The target is glutathione-specific gamma-glutamylcyclotransferase from Alphaproteobacteria.

Target sequence: MTDDLWVFGYGSLMWRPGFDYLESRPARLFGYHRAFCVYSWYHRGSEDAPGLVVGLDQGGSCIGQAYRIAGTDAKDVIAYLDAREMVTAVYRPIISPIRTAQGKVLARTYIADRSHPQYAGKLPFEDQAEIIRFGVGHSGINTDYLASTVDHLDELGITDGPLHSVHELVFG

Starting nanobody, numbered sequentially along the chain: EVQLVESGGGLVQTGDSLRLSCAASGSTSNILISAWFRQAPGKQRELVARVIRNGPPYYADFAKVRFTISRDTAKQTVYLQMSSLRPEDTAVYYCAVKQSGVRYWGQGTQVTVSS

Predicted complex (target, then binder):
Amino acid sequence: MTDDLWVFGYGSLMWRPGFDYLESRPARLFGYHRAFCVYSWYHRGSEDAPGLVVGLDQGGSCIGQAYRIAGTDAKDVIAYLDAREMVTAVYRPIISPIRTAQGKVLARTYIADRSHPQYAGKLPFEDQAEIIRFGVGHSGINTDYLASTVDHLDELGITDGPLHSVHELVFG
Amino acid sequence: EVQLVESGGGLVQTGDSLRLSCAASGSTSNILISAWFRQAPGKQRELVARVIRNGPPYYADFAKVRFTISRDTAKQTVYLQMSSLRPEDTAVYYCAVKQSGVRYWGQGTQVTVSS
């Protein structure tokens, strides 16, 4: 009802936000980095042979996109994001400071829950590549997910060393 | 080309424990996933537990409390410790590994739990 809402996107929200916003800005989140740290055992893998998808894992920083949402829309957008991001509860919401060229703001984002069974931990890149190379799920093959994610990051001018390294191992 | 040999099955009573072993041989250096499956009479084969490399084990709901999967990489052996066995645990238990997209199966070991 009063203050505008800021949301930080690090993955598909950046190319498919699915909500109206007043502005967007490049932003850096500190304390978390983008990683293939979440198993997928429905969409991009199976229960006995899961795939991997992106989450925010503890440590480092992450370049992404901040969205400012009108305060009158905030409740509906939070409900939308929660439904989109918390289906299996592997992601949990946080409010965290992010840095933009115009200063710091507090933004809502969704981080990997390290206590959830779907949290894959800090796998070596070679293991990430092997899991992704052979993941197949109800939304398609895991290598298509990897390619699409890296292609969108490239279109946004974001070089993410870890994700690009895994891409090189799989496609390279 | 991985060969798997299960052992440790048998006839036991309700409440007993068993430890199944699966010894792997052949080209074992790049095994990504090690798993136990079971198949009861008239039912489809179902996952019991799996381990991916250095990750924590994953268990089917029926196994979470009573079964423990473990791996001895020096011996290239995967174990399934089963406790508090029930008649519904009666099945052929299969060891499986996945390597470079290919799944290899053992011959299976029978576990029979009498009431």

All structures and outcomes here were computed, so each verdict comes from a prediction rather than an assay.

The first variant made two swaps in the nanobody, Y58F and S100D. Y58, in CDR2, lay against the target's W41 and hydrogen-bonded to its E47, while S100, in CDR3, made a backbone hydrogen bond to the target's E130. Predicted target engagement improved, and this variant became the template, the design on which further swaps were made. F58 gave up the hydrogen bond but rested against both W41 and E47. D100 kept the backbone bond despite bringing a negative charge near E130, and the binder's K98 eased away from the target's A49. The tyrosine hydroxyl appeared dispensable, but neither swap can claim the gain alone.

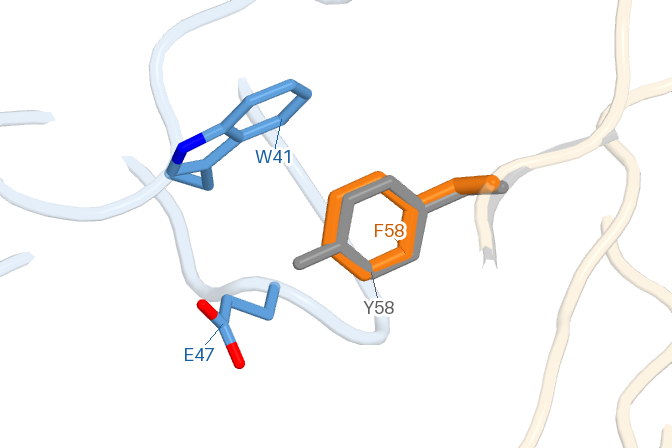
Y58F beside the target's W41 and E47, with the old side chain in gray, the new one in orange and target residues in blue. Throughout, dashed lines are the polar contacts of just the one model drawn; a bond that most other predictions lack is treated as absent in the text.

Next came L32F in CDR1 with G101Y in CDR3. L32 sat against E130 and I131 on a target helix, and G101 grazed E130 and F134. Predicted binding worsened sharply, and the nanobody could not be placed with confidence. Two new aromatic rings may have crowded the helix, though either swap could be responsible.

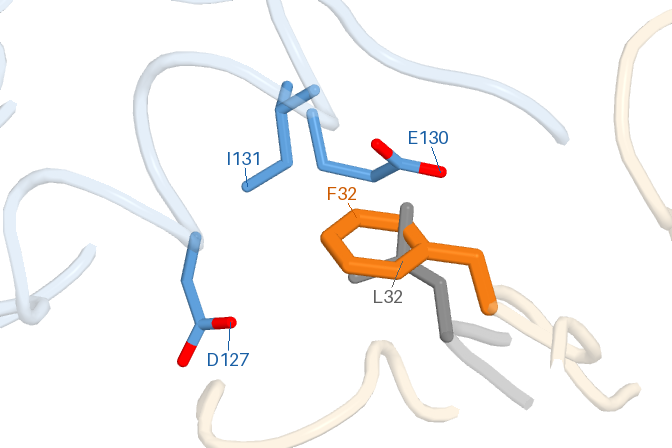
L32F with the target's D127, E130 and I131.

G101S then changed that glycine alone, adding a small polar side chain near the target's E130 and F134. The change was predicted to hurt binding badly and left no reliable pose. Since even serine was costly, the trouble at this position was probably more than bulk.

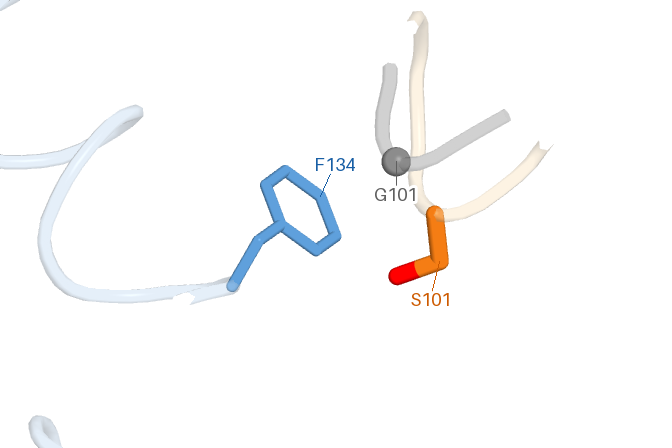
G101S beside the target's F134.

I52D replaced a CDR2 isoleucine that nestled against the target's Y39 and P50. Modelled engagement fell far below the template's. There were no dependable new contacts to inspect, but burying a charge against an aromatic ring and a proline is likely to be expensive.

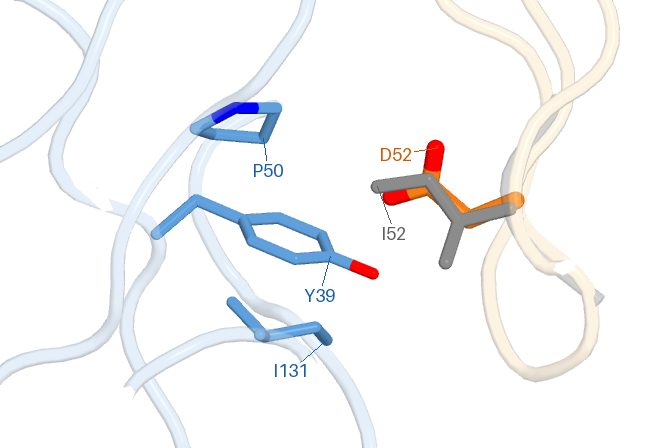
I52D laid onto the template's pose, with the target's Y39, P50 and I131.

Another variant paired I52L, at the same contact with the target's Y39 and P50, with D100T, where the binder's backbone bonded to the target's E130. Computed binding worsened greatly, with no convincing placement. Leucine is about as greasy as isoleucine but branches farther from the backbone, so shape may matter at 52, although D100T could also be to blame.

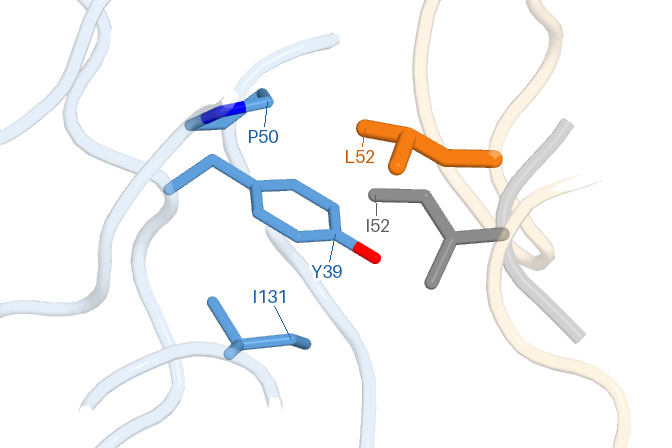
I52L among the target's Y39, P50 and I131.

N54G and F58Y came together in CDR2. N54 had no consistent partner, while F58 leaned on the target's W41 and E47. The pair was predicted to hurt binding severely. Y58 regained its hydrogen bond to E47, and G54 brushed the target's L123. Glycine may have loosened the loop, or phenylalanine may suit 58 better, but the restored bond was not enough to carry the variant.

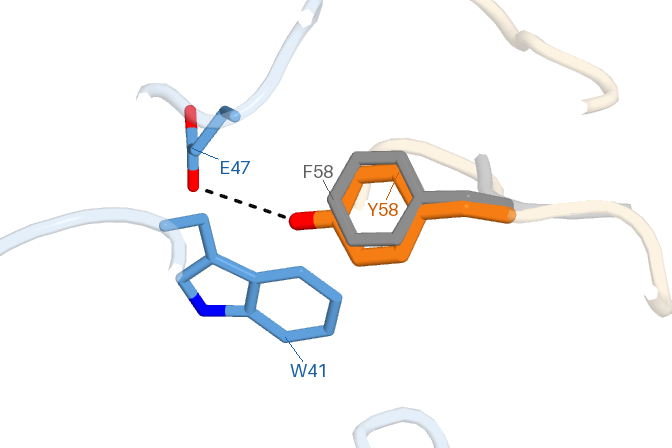
F58Y with the target's W41 and E47.

G101S, near the target helix, returned alongside R103L, which replaced a CDR3 arginine salt-bridged to the target's D48. Predicted engagement was greatly reduced, and the pose was uncertain. Leucine cannot make that bridge, but G101S had already been damaging alone, so the arginine's worth remained unclear.

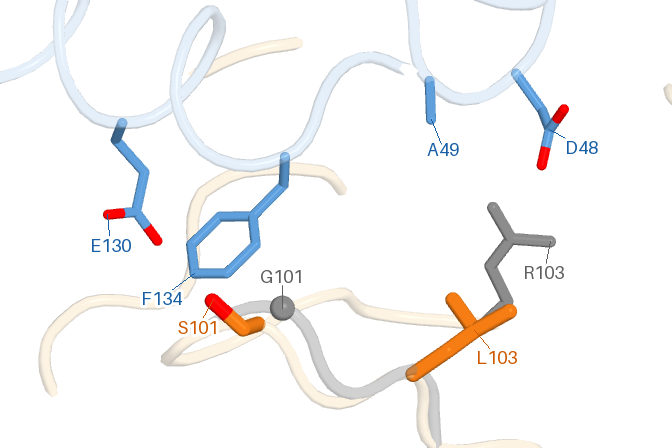
G101S and R103L laid onto the template's pose, with the target's D48, A49, E130 and F134.

I52V and D100N trimmed the side chain facing the target's Y39 and P50 and removed the charge beside its E130. Predicted binding held, and the template stayed as it was. V52 kept both contacts, N100 kept the backbone bond, and the binder's K98 settled back against the target's A49. Valine branches at the same carbon as isoleucine, which fits a shape preference at 52, though the two swaps might have offset each other.

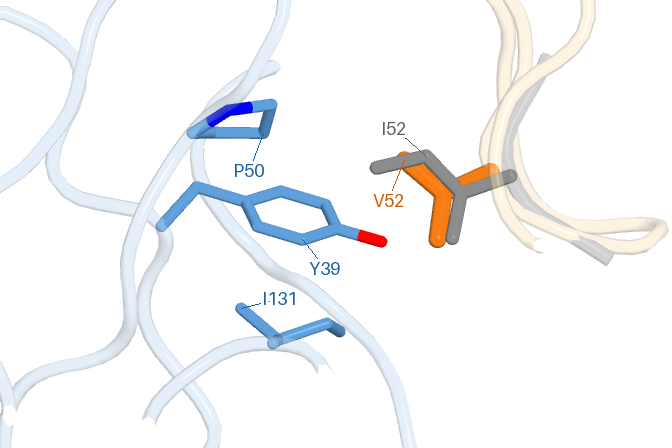
I52V with the target's Y39, P50 and I131.

R50N shortened a CDR2 arginine that hydrogen-bonded to the backbone of the target's E47 and lay along its P50. The change hurt modelled binding badly, and no trustworthy pose emerged. Asparagine can donate hydrogen bonds too, but it probably lacked the reach.

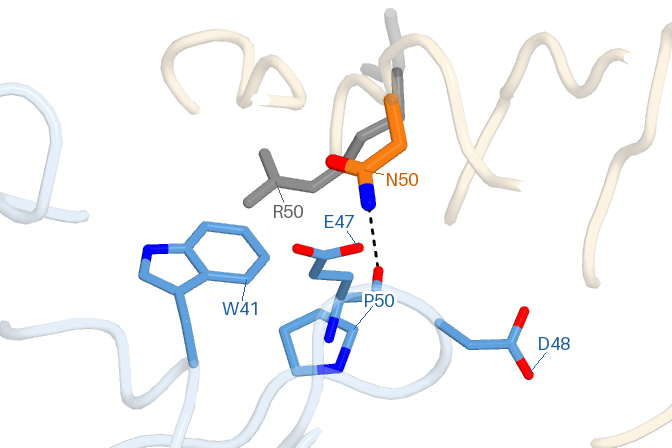
R50N with the target's W41, E47, D48 and P50.

K98I swapped a CDR3 lysine that only skimmed the target's A49 and F134 in the template. Predicted engagement improved greatly, and this variant became the new template. I98 packed against F134. A branched hydrocarbon likely made a better neighbor for that aromatic ring than a flexible, charged lysine did.

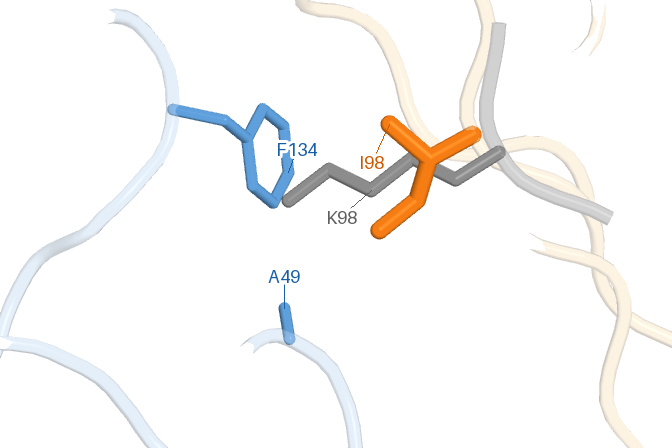
K98I beside the target's A49 and F134.

I33V took one carbon off a CDR1 side chain that rested on the target's A49. Computed binding worsened steeply, and the nanobody had no clear placement. Valine may have been too short to keep that contact snug.

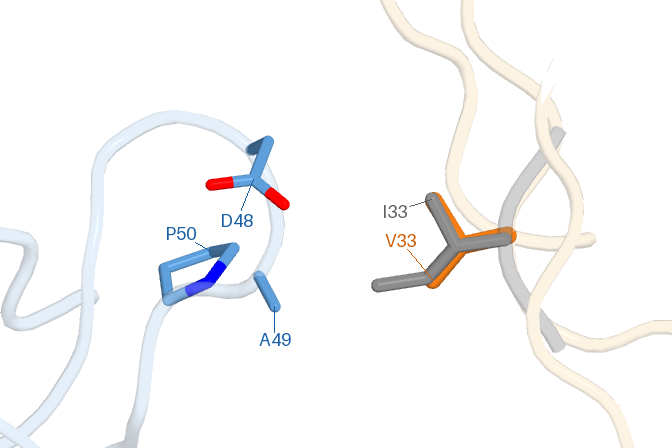
I33V with the target's D48, A49 and P50.

R50H put a ring in place of the arginine that met the target's E47 backbone and P50. The change was predicted to hurt binding heavily, again without a reliable pose. Histidine, like asparagine, is shorter than arginine, and it is mostly uncharged. That suggests length, positive charge or both mattered beside this acidic target loop.

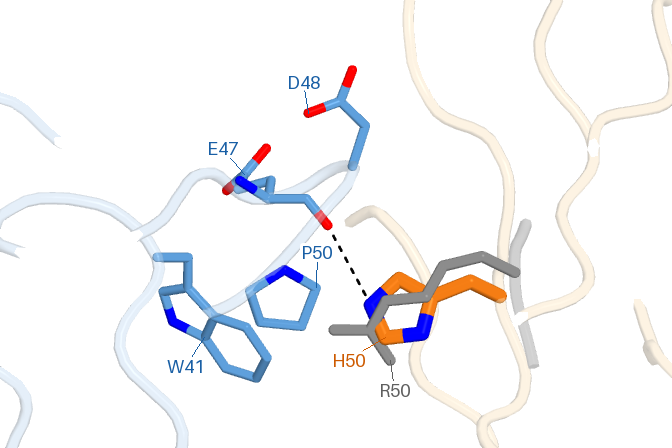
R50H with the target's W41, E47, D48 and P50.

I33Y enlarged the residue resting on the target's A49. Modelled engagement dropped far below the template's. Yet Y33 touched the target's A49, P50 and I131 and hydrogen-bonded to the P50 backbone, so the contacts alone did not explain the loss. Taken with I33V, the result hinted at a space closely fitted to isoleucine.

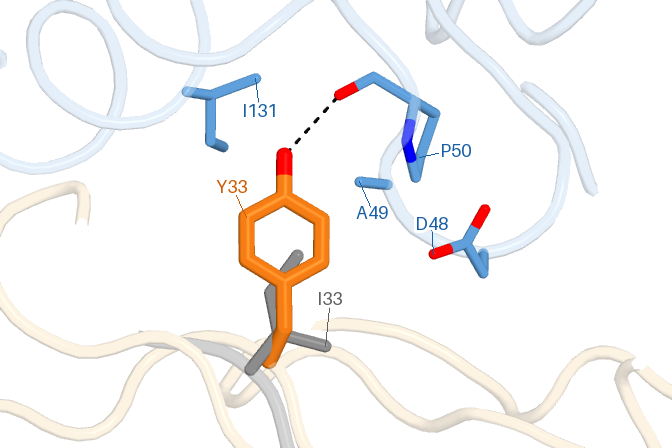
I33Y with the target's D48, A49, P50 and I131.

Q99K added a positive charge at a CDR3 position in glancing contact with the target's E130. Predicted binding held steady, and the swap was not carried forward. K99 also only grazed E130, apparently too loosely for the opposite charges to pay off.

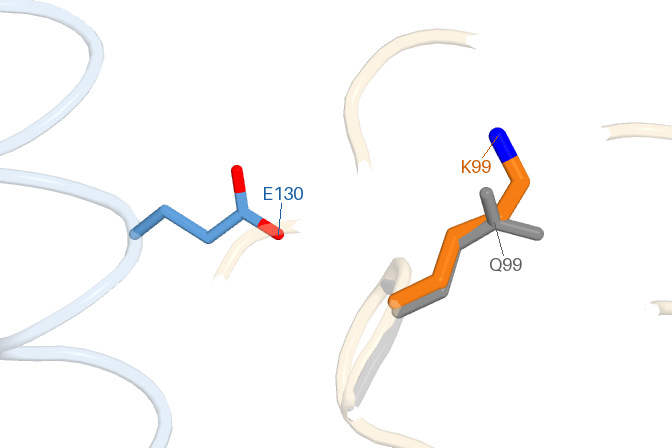
Q99K near the target's E130.

G101N placed an amide side chain on the CDR3 glycine, which now lightly touched only the target's F134. The change was predicted to help binding, and the variant became the template. N101 made just faint contact with the target's R133 and F134, too little to explain why it fared so differently from serine. One possibility is that asparagine, better than serine or tyrosine, can adopt backbone shapes usually reserved for glycine.

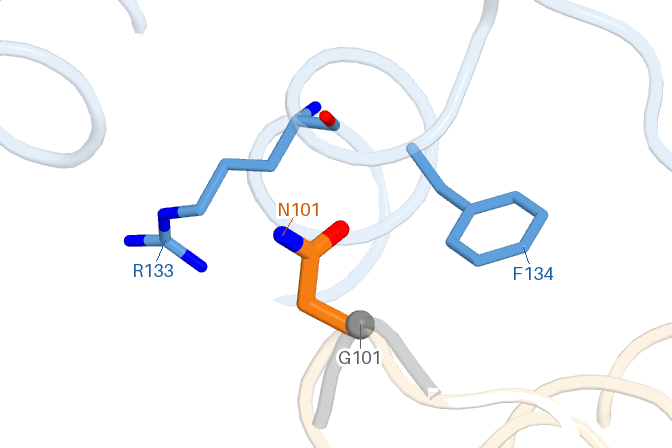
G101N beside the target's R133 and F134.

That last template was the best design overall. It carried Y58F, K98I, S100D and G101N, had a confidently modelled interface, and was predicted to bind far better than the starting nanobody.

Final sequence: EVQLVESGGGLVQTGDSLRLSCAASGSTSNILISAWFRQAPGKQRELVARVIRNGPPFYADFAKVRFTISRDTAKQTVYLQMSSLRPEDTAVYYCAVIQDNVRYWGQGTQVTVSS

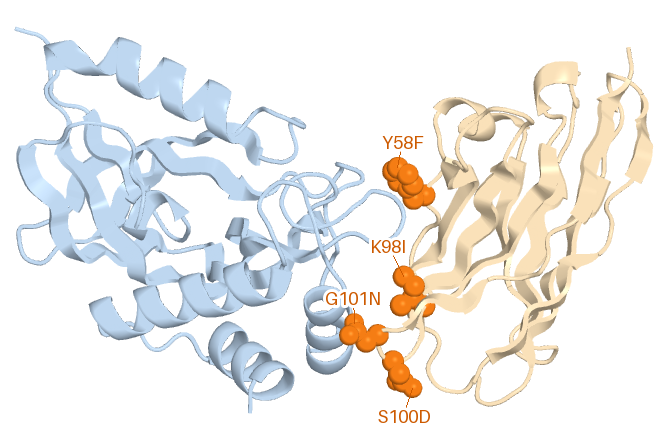
The whole final complex, with the target in pale blue, the binder in pale orange and the side chains that differ from the start as orange spheres.

The predictions favor a binder that holds two parts of this target. The first is the loop from E47 to P50, with nearby Y39 and W41. Here they favor isoleucine at binder position 33, a long, positive arginine at 50, and isoleucine or perhaps valine at 52. Phenylalanine suits 58, though it was never tested alone. The binder's framework residues F37 and L47 also lie against this loop, and its R103 pairs with the target's D48.

The second is the target's helical stretch from D127 to F134, where the clearest predicted gain came from a hydrophobic isoleucine at binder position 98 facing F134. Asparagine was the preferred residue of those tried at 101, while 99 and 100 seemed more forgiving. In the final model the binder's L32 lay against this helix, its N30 hydrogen-bonded to the target's E130, and its R53 formed salt bridges with the target's D127 and E130, though no variant isolated their contributions.

On the binder, the predictions argue against an acid at 52, shorter side chains at 50, resizing 33, and serine at 101. Leucine at 52 and aromatic rings at 32 and 101 are suspect too, but appeared only in paired swaps. Overall, the predictions seem to reward a well-fitted side chain more than an extra hydrogen bond.